User: The target is a cobalamin-dependent protein from Actinomycetes, part of a family that binds vitamin B12 cofactors; the sequence may be one domain of it. The binder is a 94-residue minibinder.
Target sequence: MTIRAVLGMLGADVHNKGLRTFARRLRDRGAEVIYLGDHNTAARLAGAAVAEDADVVGVSFGMASYLEHCQRLVAALREIGAEDIPVMVGGLIHRADADALHQVGVAGVFTPGHTMDEVVAWLEETTGKPLGNSRPASAGWHGS
Starting binder sequence: SEEEKEKREKEMKEILRKIKEVLEKNPELVKEFIEKYKKLAEEDDKFSDFIDDIENLEDLIYFIDWLIEDYDEREEIVVLLALIALVEVLEKNQ

Folding the sequences together gives this model.
């Protein structure tokens, strides 16, 4: 059983090369990734997360207002009874805003200084599921 | 200590201001800098979400200003990789 992630850009933000690369790197680590591209509404991402039985919803922000968008996404998940699906946010997130994001219900916040190993570890801890083919045989006994 | 963290923060911000200044004065180097920077970040296993979106000087300035505005020591390695990229580009283009 592997982690299934729904990823997409919210609203008008079209700086999507980073999220596409993240999707690829997450798949290389053994996740199932449903990438919804650009111009999603919060309702569309939330609906897809439920339809795909996602373990996590991921959004990326470059130059858009992330607090309002994340609040709408968490509210959309709650409205359809899926508030237990964690939301992760990546991009240029100010340190001063990280607490506000957690207060609106974002479960994980990631910036360029994080490593992929940190993201993977967080996903395994948060979902309770391992990522599949992330390592050679010596990595096969991680209890996450 | 807090004093050492504040000193290190000031050093990182000064490095960022210098990188910005050099690239603004030498826009012909920007494309090569971006290519080198992205490669270094990937080799260092950075979560390079926004870094992969950088395509031009305007994107670089936005990113550098983000690093300066609310600096966090977590981003120190990202700053140092940018400095390395700049030095390598400058040496190649002497």
């Amino acid at each position: 059983m592997t982690i299934r992630a729904v990823l997409g850009m919210l609203g008008a933000d079209v700086h999507n090369k980073g999220l596409r690369t993240f999707a690829r790197r997450l798949r290389d680590r053994g996740a199932e990734v449903i990438y919804l591209g650009d111009h999603n509404t919060a309702a569309r991402l939330a609906g897809a997360a439920v339809a795909e039985d996602a373990d996590v919803v991921g959004v990326s922000f470059g130059m858009a207002s992330y607090l309002e968008h994340c609040q709408r996404l968490v509210a959309a998940l709650r409205e359809i009874g899926a508030e237990d699906i964690p939301v992760m946010v990546g991009g240029l997130i100010h340190r001063a805003d990280a607490d506000a994001l957690h207060q609106v219900g974002v479960a994980g916040v990631f910036t360029p200084g994080h490593t992929m190993d940190e993201v993977v570890a967080w996903l395994e801890e948060t979902t309770g599921k391992p990522l599949g083919n992330s390592r050679p045989a010596s990595a096969g006994w991680h209890g996450s | 200590s807090e004093e050492e963290k504040e000193k290190r923060e000031k050093e990182m911000k000064e490095i960022l201001r210098k990188i910005k200044e050099v690239l603004e004065k030498n826009p012909e180097l920007v494309k090569e800098f971006i290519e080198k920077y992205k490669k270094l970040a990937e080799e260092d296993d950075k979560f390079s979400d926004f870094i992969d979106d950088i395509e031009n000087l305007e994107d670089l300035i936005y990113f550098i200003d983000w690093l300066i505005e609310d600096y966090d020591e977590r981003e120190e390695i990202v700053v140092l990789l940018a400095l390395i990229a700049l030095v390598e580009v400058l040496e190649k283009n002497q």
Where does the binder sit, and how are changes judged?

Model: It covers a groove on the target. Nonpolar target residues L19, F22, M88, L92, F110 and P112 line much of it, basic K17, R24, R25, R29 and R95 lie around it, and the 111-116 loop closes one side. The binder reaches in with a long loop, roughly positions 45-55, flanked by helices 3 and 4. Structures and effects here are computed from models and interface scores, not measured, so whether any design really binds is unknown.

User: Start with F to V at position 47. Binder F47, in the loop, packs on target F22, G90, F110, T111, H114 and V119. Is predicted binding lost with this swap?

Model: Yes, binding is predicted to decline, so the parent sequence stays as it was. V47 only grazes target R25 and P112, and the backbone bond to H114 goes. Probably the smaller side chain can't replace the ring's nonpolar contact.

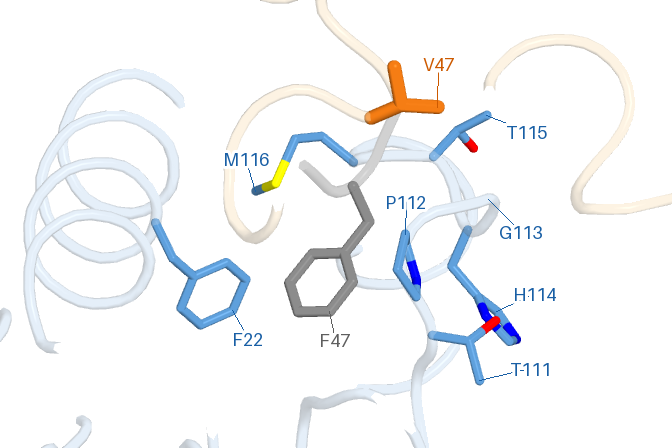
F to V at binder position 47, old side chain gray and new one orange, with target residues F22, T111 and H114 among those in blue. Here and below, any dashes link polar atoms that lie close in one sampled model; only those that persist from model to model count as bonds in the text.

User: Next, I to F at position 51 with D to Q at position 53, both in the loop. I51 packs on target P112; D53 touches H15 and K17 and hydrogen-bonds to the backbone of N16, K17 and G18. Gain, loss or no change?

Model: A large predicted loss; neither swap is kept. The model no longer places either new residue confidently against the target. Q53 lacks the negative charge that suits K17, and F51 is bulkier, but the pair can't be separated.

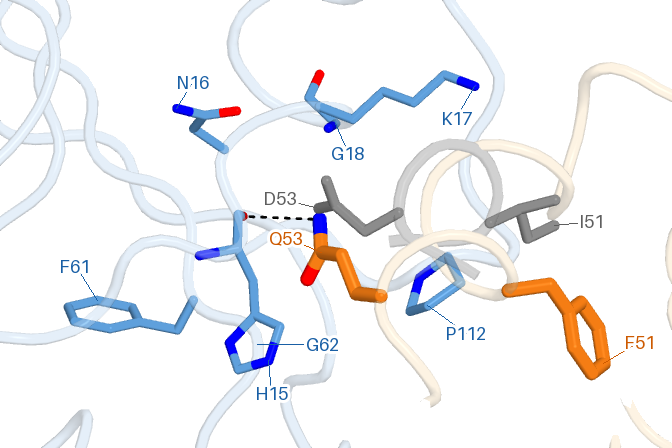
I to F at position 51 and D to Q at position 53, near target residues H15, K17, G18 and P112.

User: Suppose D to F at position 49 and D to N at position 70 were present. Loop residue D49 hydrogen-bonds to target S60; D70, on helix 3, packs on R95 and bonds to the backbone of R95 and A96. Would this be a poorer binder?

Model: No, a better one, by prediction, and both swaps join the parent sequence. F49 packs on target G18, while N70 hydrogen-bonds to H94 and still touches R95. An aromatic ring may suit this largely nonpolar groove better than an acid, though the round doesn't show which swap helps.

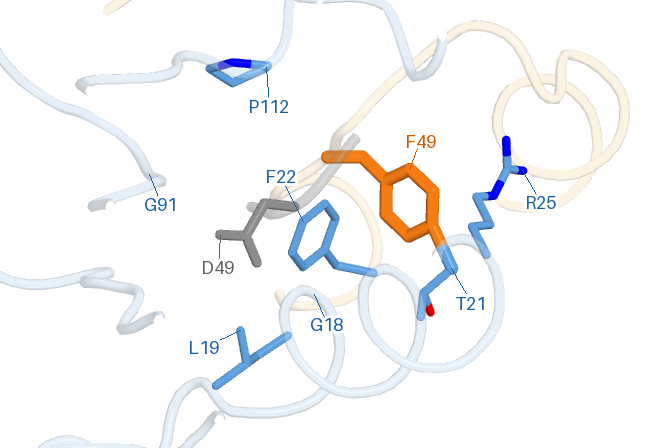
D to F at position 49, with target residues G18, L19, F22 and G91 nearby.

User: How do R to Y at position 74 and E to I at position 75 look for predicted binding? Both sit on helix 4. R74 packs on target G113 and H114 and forms a salt bridge with E118; E75 hydrogen-bonds to T111 and the backbone of G113.

Model: Poor: binding is predicted to deteriorate, and the parent sequence is unchanged. Y74 just brushes G113, and I75 has only slight contact with P112 and G113. The likely cost is lost charge pairing and hydrogen bonding, without a split between the two.

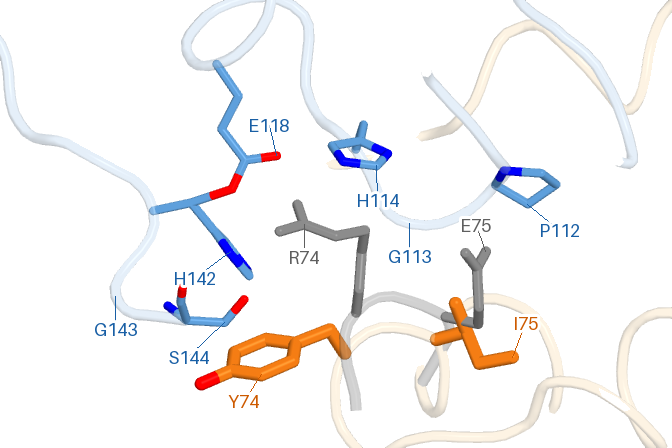
R to Y at position 74 and E to I at position 75, beside target residues P112, G113, H114 and E118.

User: Back to F to V at position 47, now with F49 and N70 in place. In this parent, F47 packs only on target G113. Claim: the V47 variant is predicted to be a better binder than the parent sequence. Agree or disagree?

Model: Agree, it is predicted to bind better, and V47 carries forward. It packs on target P112, H114, T115 and M116 and regains the backbone bond to H114. The same swap fared worse on the starting design, where F47 had many contacts to lose. Here it had few, so a compact nonpolar side chain plausibly fits the 112-116 loop better.

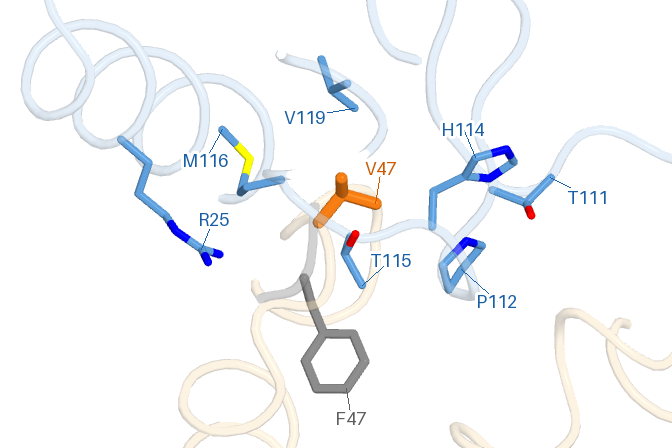
F to V at position 47 in the updated parent, near target residues P112, H114, T115 and M116.

User: Now F to I at position 50 with E to M at position 55, both in the loop. F50 packs on target G62 and L92, and E55 forms a salt bridge with K17. Is this variant a stronger predicted binder than the parent sequence?

Model: No, weaker by prediction, so neither swap is kept. I50 actually packs on more residues, G91, L92, T111 and P112, while M55 scarcely meets K17. Binder D45 also loses contacts with T115 and M116. Losing the charge pair with K17 may contribute, but the contacts don't settle the cause.

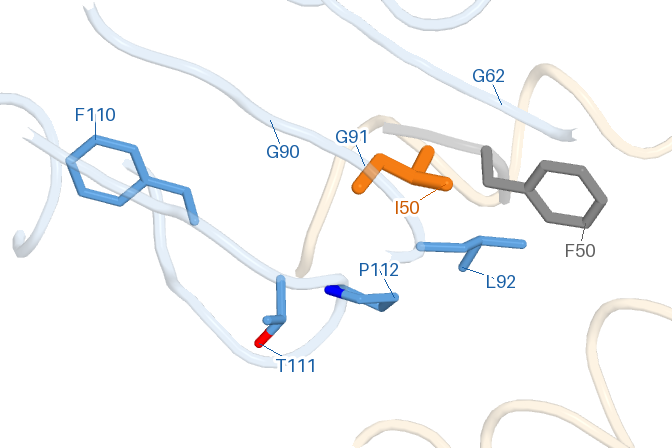
F to I at position 50, with target residues G62, G91, L92 and P112.

User: Take K to L at position 46 and F to G at position 50. Loop residue K46 packs on target G113 and T115, with its side chain bonding to the G113 backbone and its own backbone bonding to R25. F50 still packs on G62 and L92. Is predicted binding lost?

Model: No, it's predicted to be gained, and both swaps enter the parent sequence. L46 keeps the backbone bond to R25 and the packing on G113; G50 makes only light contact with G91 and L92. Meanwhile F49 gains packing on L19 and M88. That fuller nonpolar contact may explain the gain, but neither swap can be credited alone.

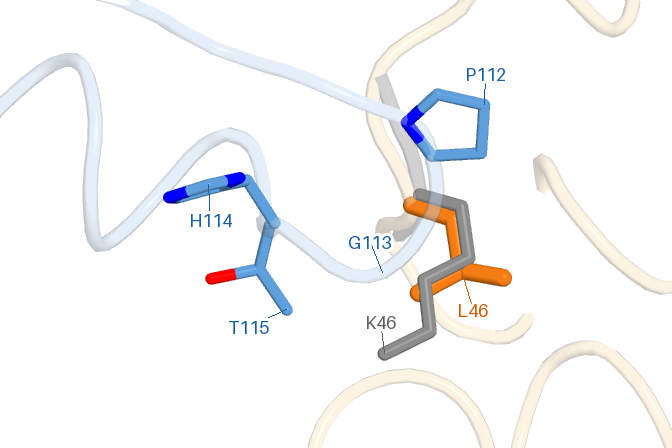
K to L at position 46, near target residues P112, G113, H114 and T115.

User: On helix 3, W to Y at position 66 and N to W at position 70. W66 packs on target L92, I93, H94, T111 and P112; N70 bonds to H94 and R95. Gain, loss or no change?

Model: No real change is predicted, so the parent sequence stays. Y66 keeps L92, I93 and H94 but loses T111 and P112. W70 still hydrogen-bonds to H94 and adds packing on A96. Aromatic character is retained at 66, which may help explain why the pair is tolerated.

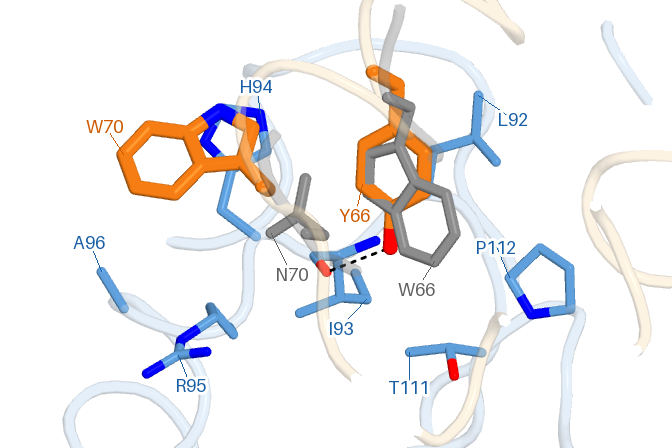
W to Y at position 66 and N to W at position 70, by target residues L92, H94, R95 and P112.

User: Suppose E to G at position 55 were present, removing the loop side chain that packs on target K17 and pairs with its charge. Would this be a poorer predicted binder?

Model: No, about as good as before, by prediction; E55 stays in the parent sequence. G55 has no lasting contact with the target, which suggests that this salt bridge contributes little.

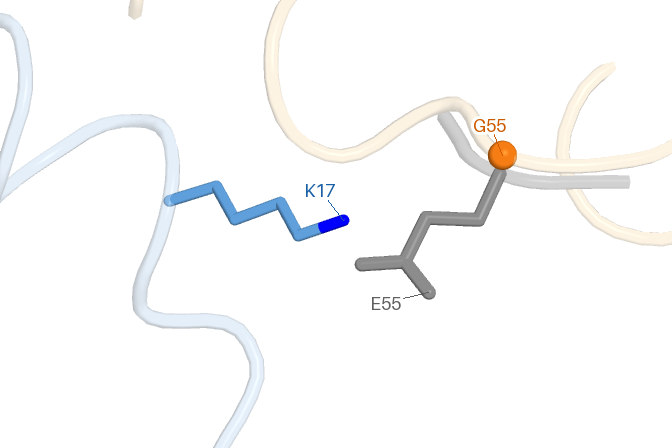
E to G at position 55, facing target residue K17.

User: How do E to D at position 42 and S to H at position 48 look for predicted binding? E42, on helix 2, forms a salt bridge with target R24 and packs on R25. Loop residue S48 packs on G18 and T21 and bonds to the backbone of G18 and F22.

Model: Poor; binding is predicted to deteriorate, and the parent sequence stands. D42 pairs with R25 instead of R24. H48 keeps T21 and bonds to R25 but loses G18. The larger side chain at 48 may fit badly, though two swaps are mixed here.

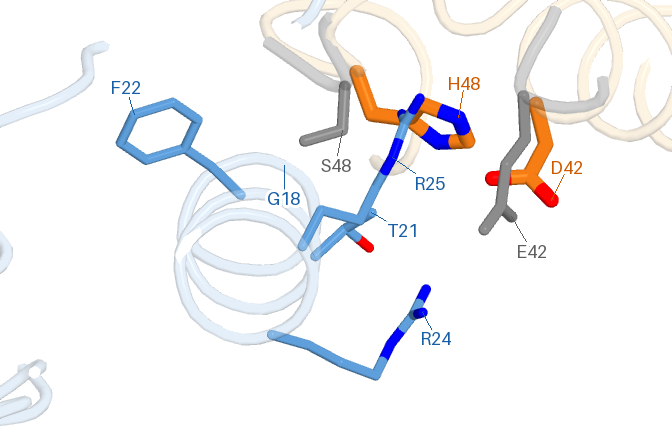
E to D at position 42 and S to H at position 48, around target residues G18, T21, R24 and R25.

User: Then S to Y at position 48 alone, replacing the same small residue beside target G18 and T21. Claim: this variant is a better predicted binder than the parent sequence. Agree or disagree?

Model: Disagree; it is predicted to bind far worse, and S48 stays. Y48 packs on T21 and R25 but loses G18 and both backbone bonds. With only one swap, the loss belongs to position 48, and the tyrosine's bulk is the likely problem.

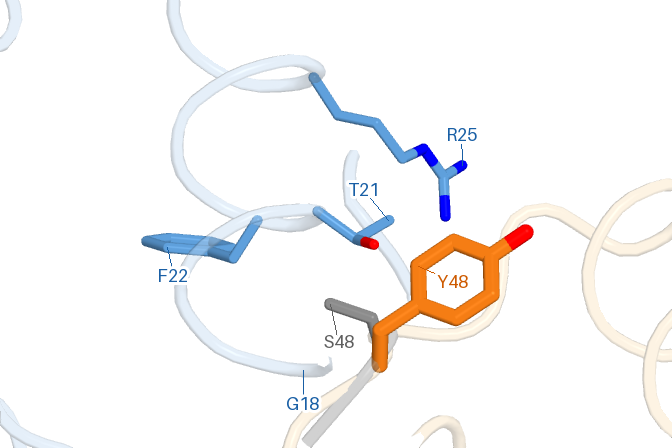
S to Y at position 48, near target residues G18, T21, F22 and R25.

User: V to E at position 47 with I to L at position 51? V47 packs on target H114, T115 and M116, and I51 on P112. Is this a stronger predicted binder than the parent sequence?

Model: No, much weaker by prediction, so neither is kept. E47 holds the backbone bond to H114 but loses T115 and M116, and L51 has no steady contact. A charged side chain probably suits that nonpolar packing poorly, but position 51 may share the blame.

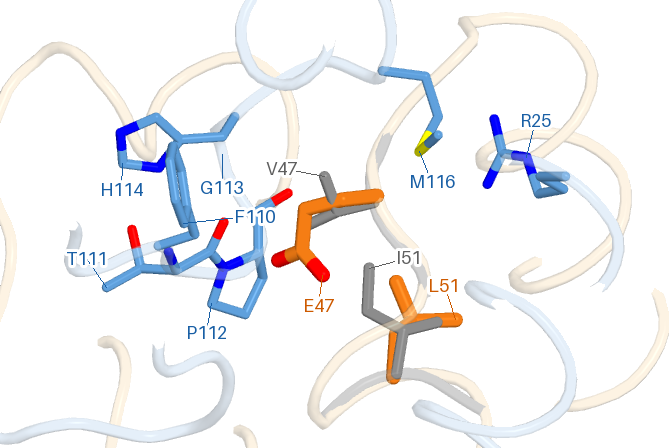
V to E at position 47 and I to L at position 51, by target residues T111, P112, H114 and M116.

User: Next, F to H at position 49 and V to Q at position 78. F49 packs on target L19, F22, S60, M88, G90 and F110; V78, on helix 4, has slight contact with P112 and G113. Is predicted binding lost?

Model: Yes, binding is predicted to decline, and the parent sequence is unchanged. H49 keeps F22 and G90 and bonds to S60, but gives up L19, M88 and F110. Q78 gains contact with P112. The more polar ring at 49 is a plausible cause, not an isolated one.

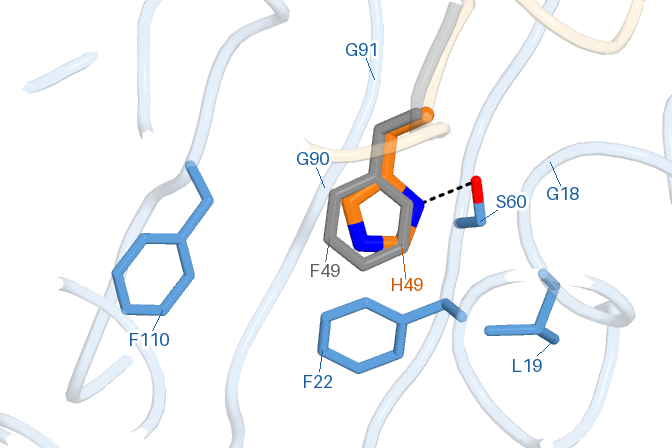
F to H at position 49, with target residues L19, F22, S60 and F110.

User: D to S at position 53 and F to N at position 63: gain, loss or no change? Loop residue D53 packs on target H15 and bonds to the backbone of K17 and G18; F63, on helix 3, packs on L92 and P112.

Model: A large predicted loss; the parent sequence keeps D53 and F63. S53 and N63 both touch their old partners only weakly. The pair removes a negative charge near K17 and a nonpolar ring from L92 and P112, and either could matter.

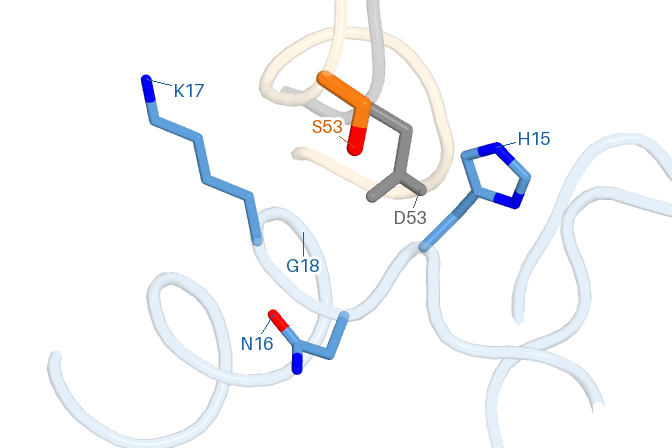
D to S at position 53, near target residues H15, N16, K17 and G18.

User: Suppose S to A at position 48 were present, removing the hydroxyl that bonds to the backbone of target G18 and F22. Would this be a poorer predicted binder?

Model: No, about as good as before, by prediction; S48 remains. A48 still packs on G18 and T21. Small size therefore seems to matter more here than those hydrogen bonds.

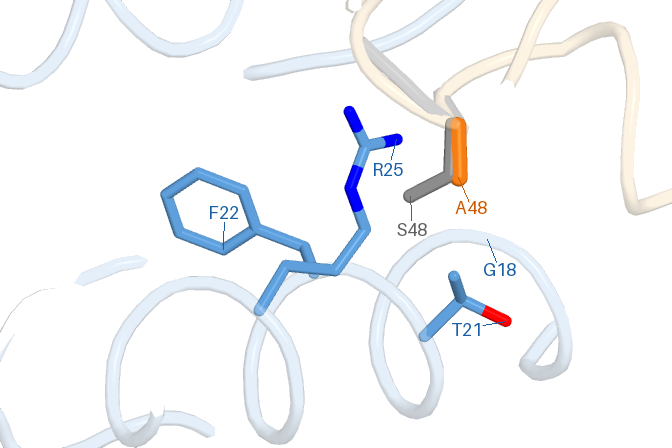
S to A at position 48, beside target residues G18, T21 and F22.

User: How does E to A at position 75 look for predicted binding? In this parent, E75 on helix 4 forms a salt bridge with target R95.

Model: Unremarkable, with predicted binding unchanged, so E75 stays. A75 makes no steady contact, but binder N70 still touches R95, which may be why the lost charge pair costs little.

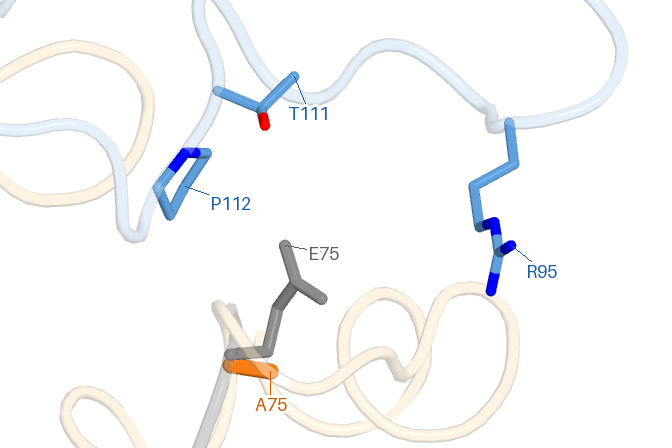
E to A at position 75, near target residues R95, T111 and P112.

User: Claim: E to D at position 69 with R to K at position 74 gives a better predicted binder than the parent sequence. Helix 3's E69 only skims target H94; R74 packs on G113 and H114 and pairs with E118. Agree or disagree?

Model: Disagree; it's predicted to be about equal, and neither swap is kept. D69 loses its faint contact, while K74 preserves all of R74's. Keeping a positive charge opposite E118 probably explains the tolerance.

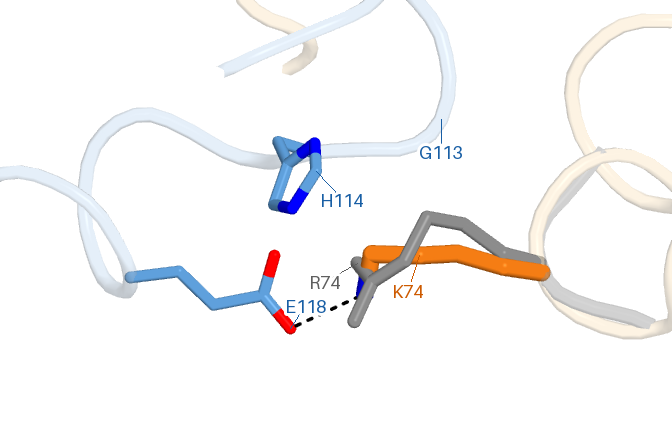
R to K at position 74, facing target residues G113, H114 and E118.

User: And E to A at position 42 with F to Y at position 63? E42 pairs with target R24 and packs on R25; F63 packs on L92 and P112. Is this a stronger predicted binder than the parent sequence?

Model: No, equivalent by prediction, so the parent sequence stays. A42 barely reaches R25, but Y63 still packs on L92 and P112. Retaining an aromatic ring at 63 likely helps.

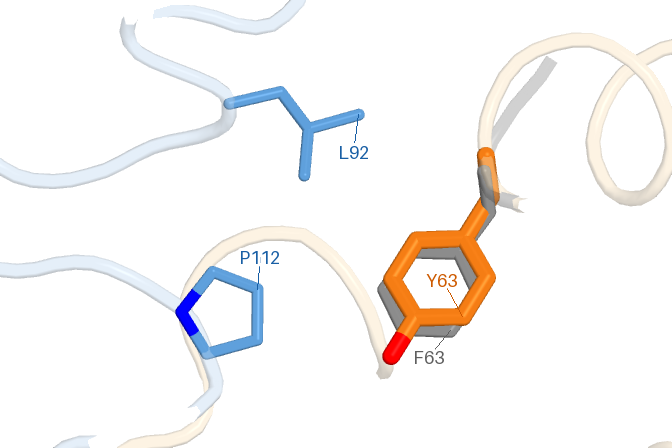
F to Y at position 63, against target residues L92 and P112.

User: So which design is best overall?

Model: The parent sequence carrying L46, V47, F49, G50 and N70, predicted to be far better than the starting design.
Final binder sequence: SEEEKEKREKEMKEILRKIKEVLEKNPELVKEFIEKYKKLAEEDDLVSFGIDDIENLEDLIYFIDWLIENYDEREEIVVLLALIALVEVLEKNQ

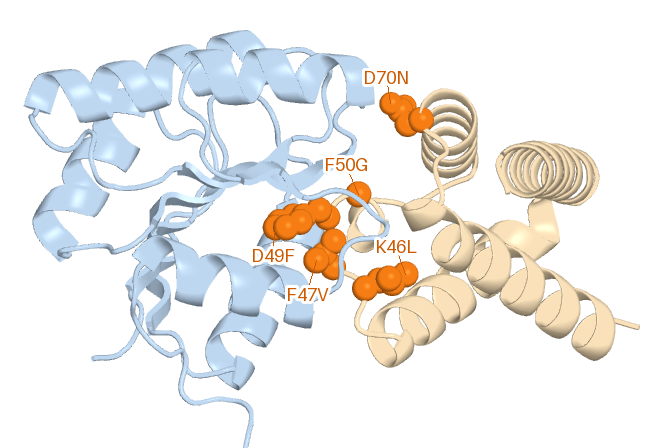
The whole final complex, with the target pale blue, the binder pale orange and side chains that differ from the start shown as orange spheres.

User: What does this target want from a binder?

Model: The predictions favor a loop that fills the nonpolar groove. Position 49 wants an aromatic, nonpolar side chain: phenylalanine reaches target L19, F22, M88 and F110, and histidine fared worse in a paired round. With F49 present, position 47 favors compact, nonpolar valine over phenylalanine; without it, phenylalanine did better. Glutamate at 47 appeared in a sharply worse pair.

Position 48 needs to be small. Serine and alanine are about equal, while tyrosine is much worse. Leucine at 46 and glycine at 50 improved matters together, so their separate value is unknown.

Keep I51 against P112 and D53 near K17 and G18; every variant changing them fell sharply, though always in pairs. On helix 3, positions 63 and 66 tolerate a change between aromatics, while asparagine at 63 was part of a large loss. Position 70 can be asparagine, and tryptophan was tolerated alongside Y66. On helix 4, a positive charge at 74 suits E118.

Salt bridges from 55 and 75 look dispensable when removed alone, and the one from 42 probably is too. What to avoid is bulk at 48, charge at 47, and trading groove contacts for extra charge pairs at the edge.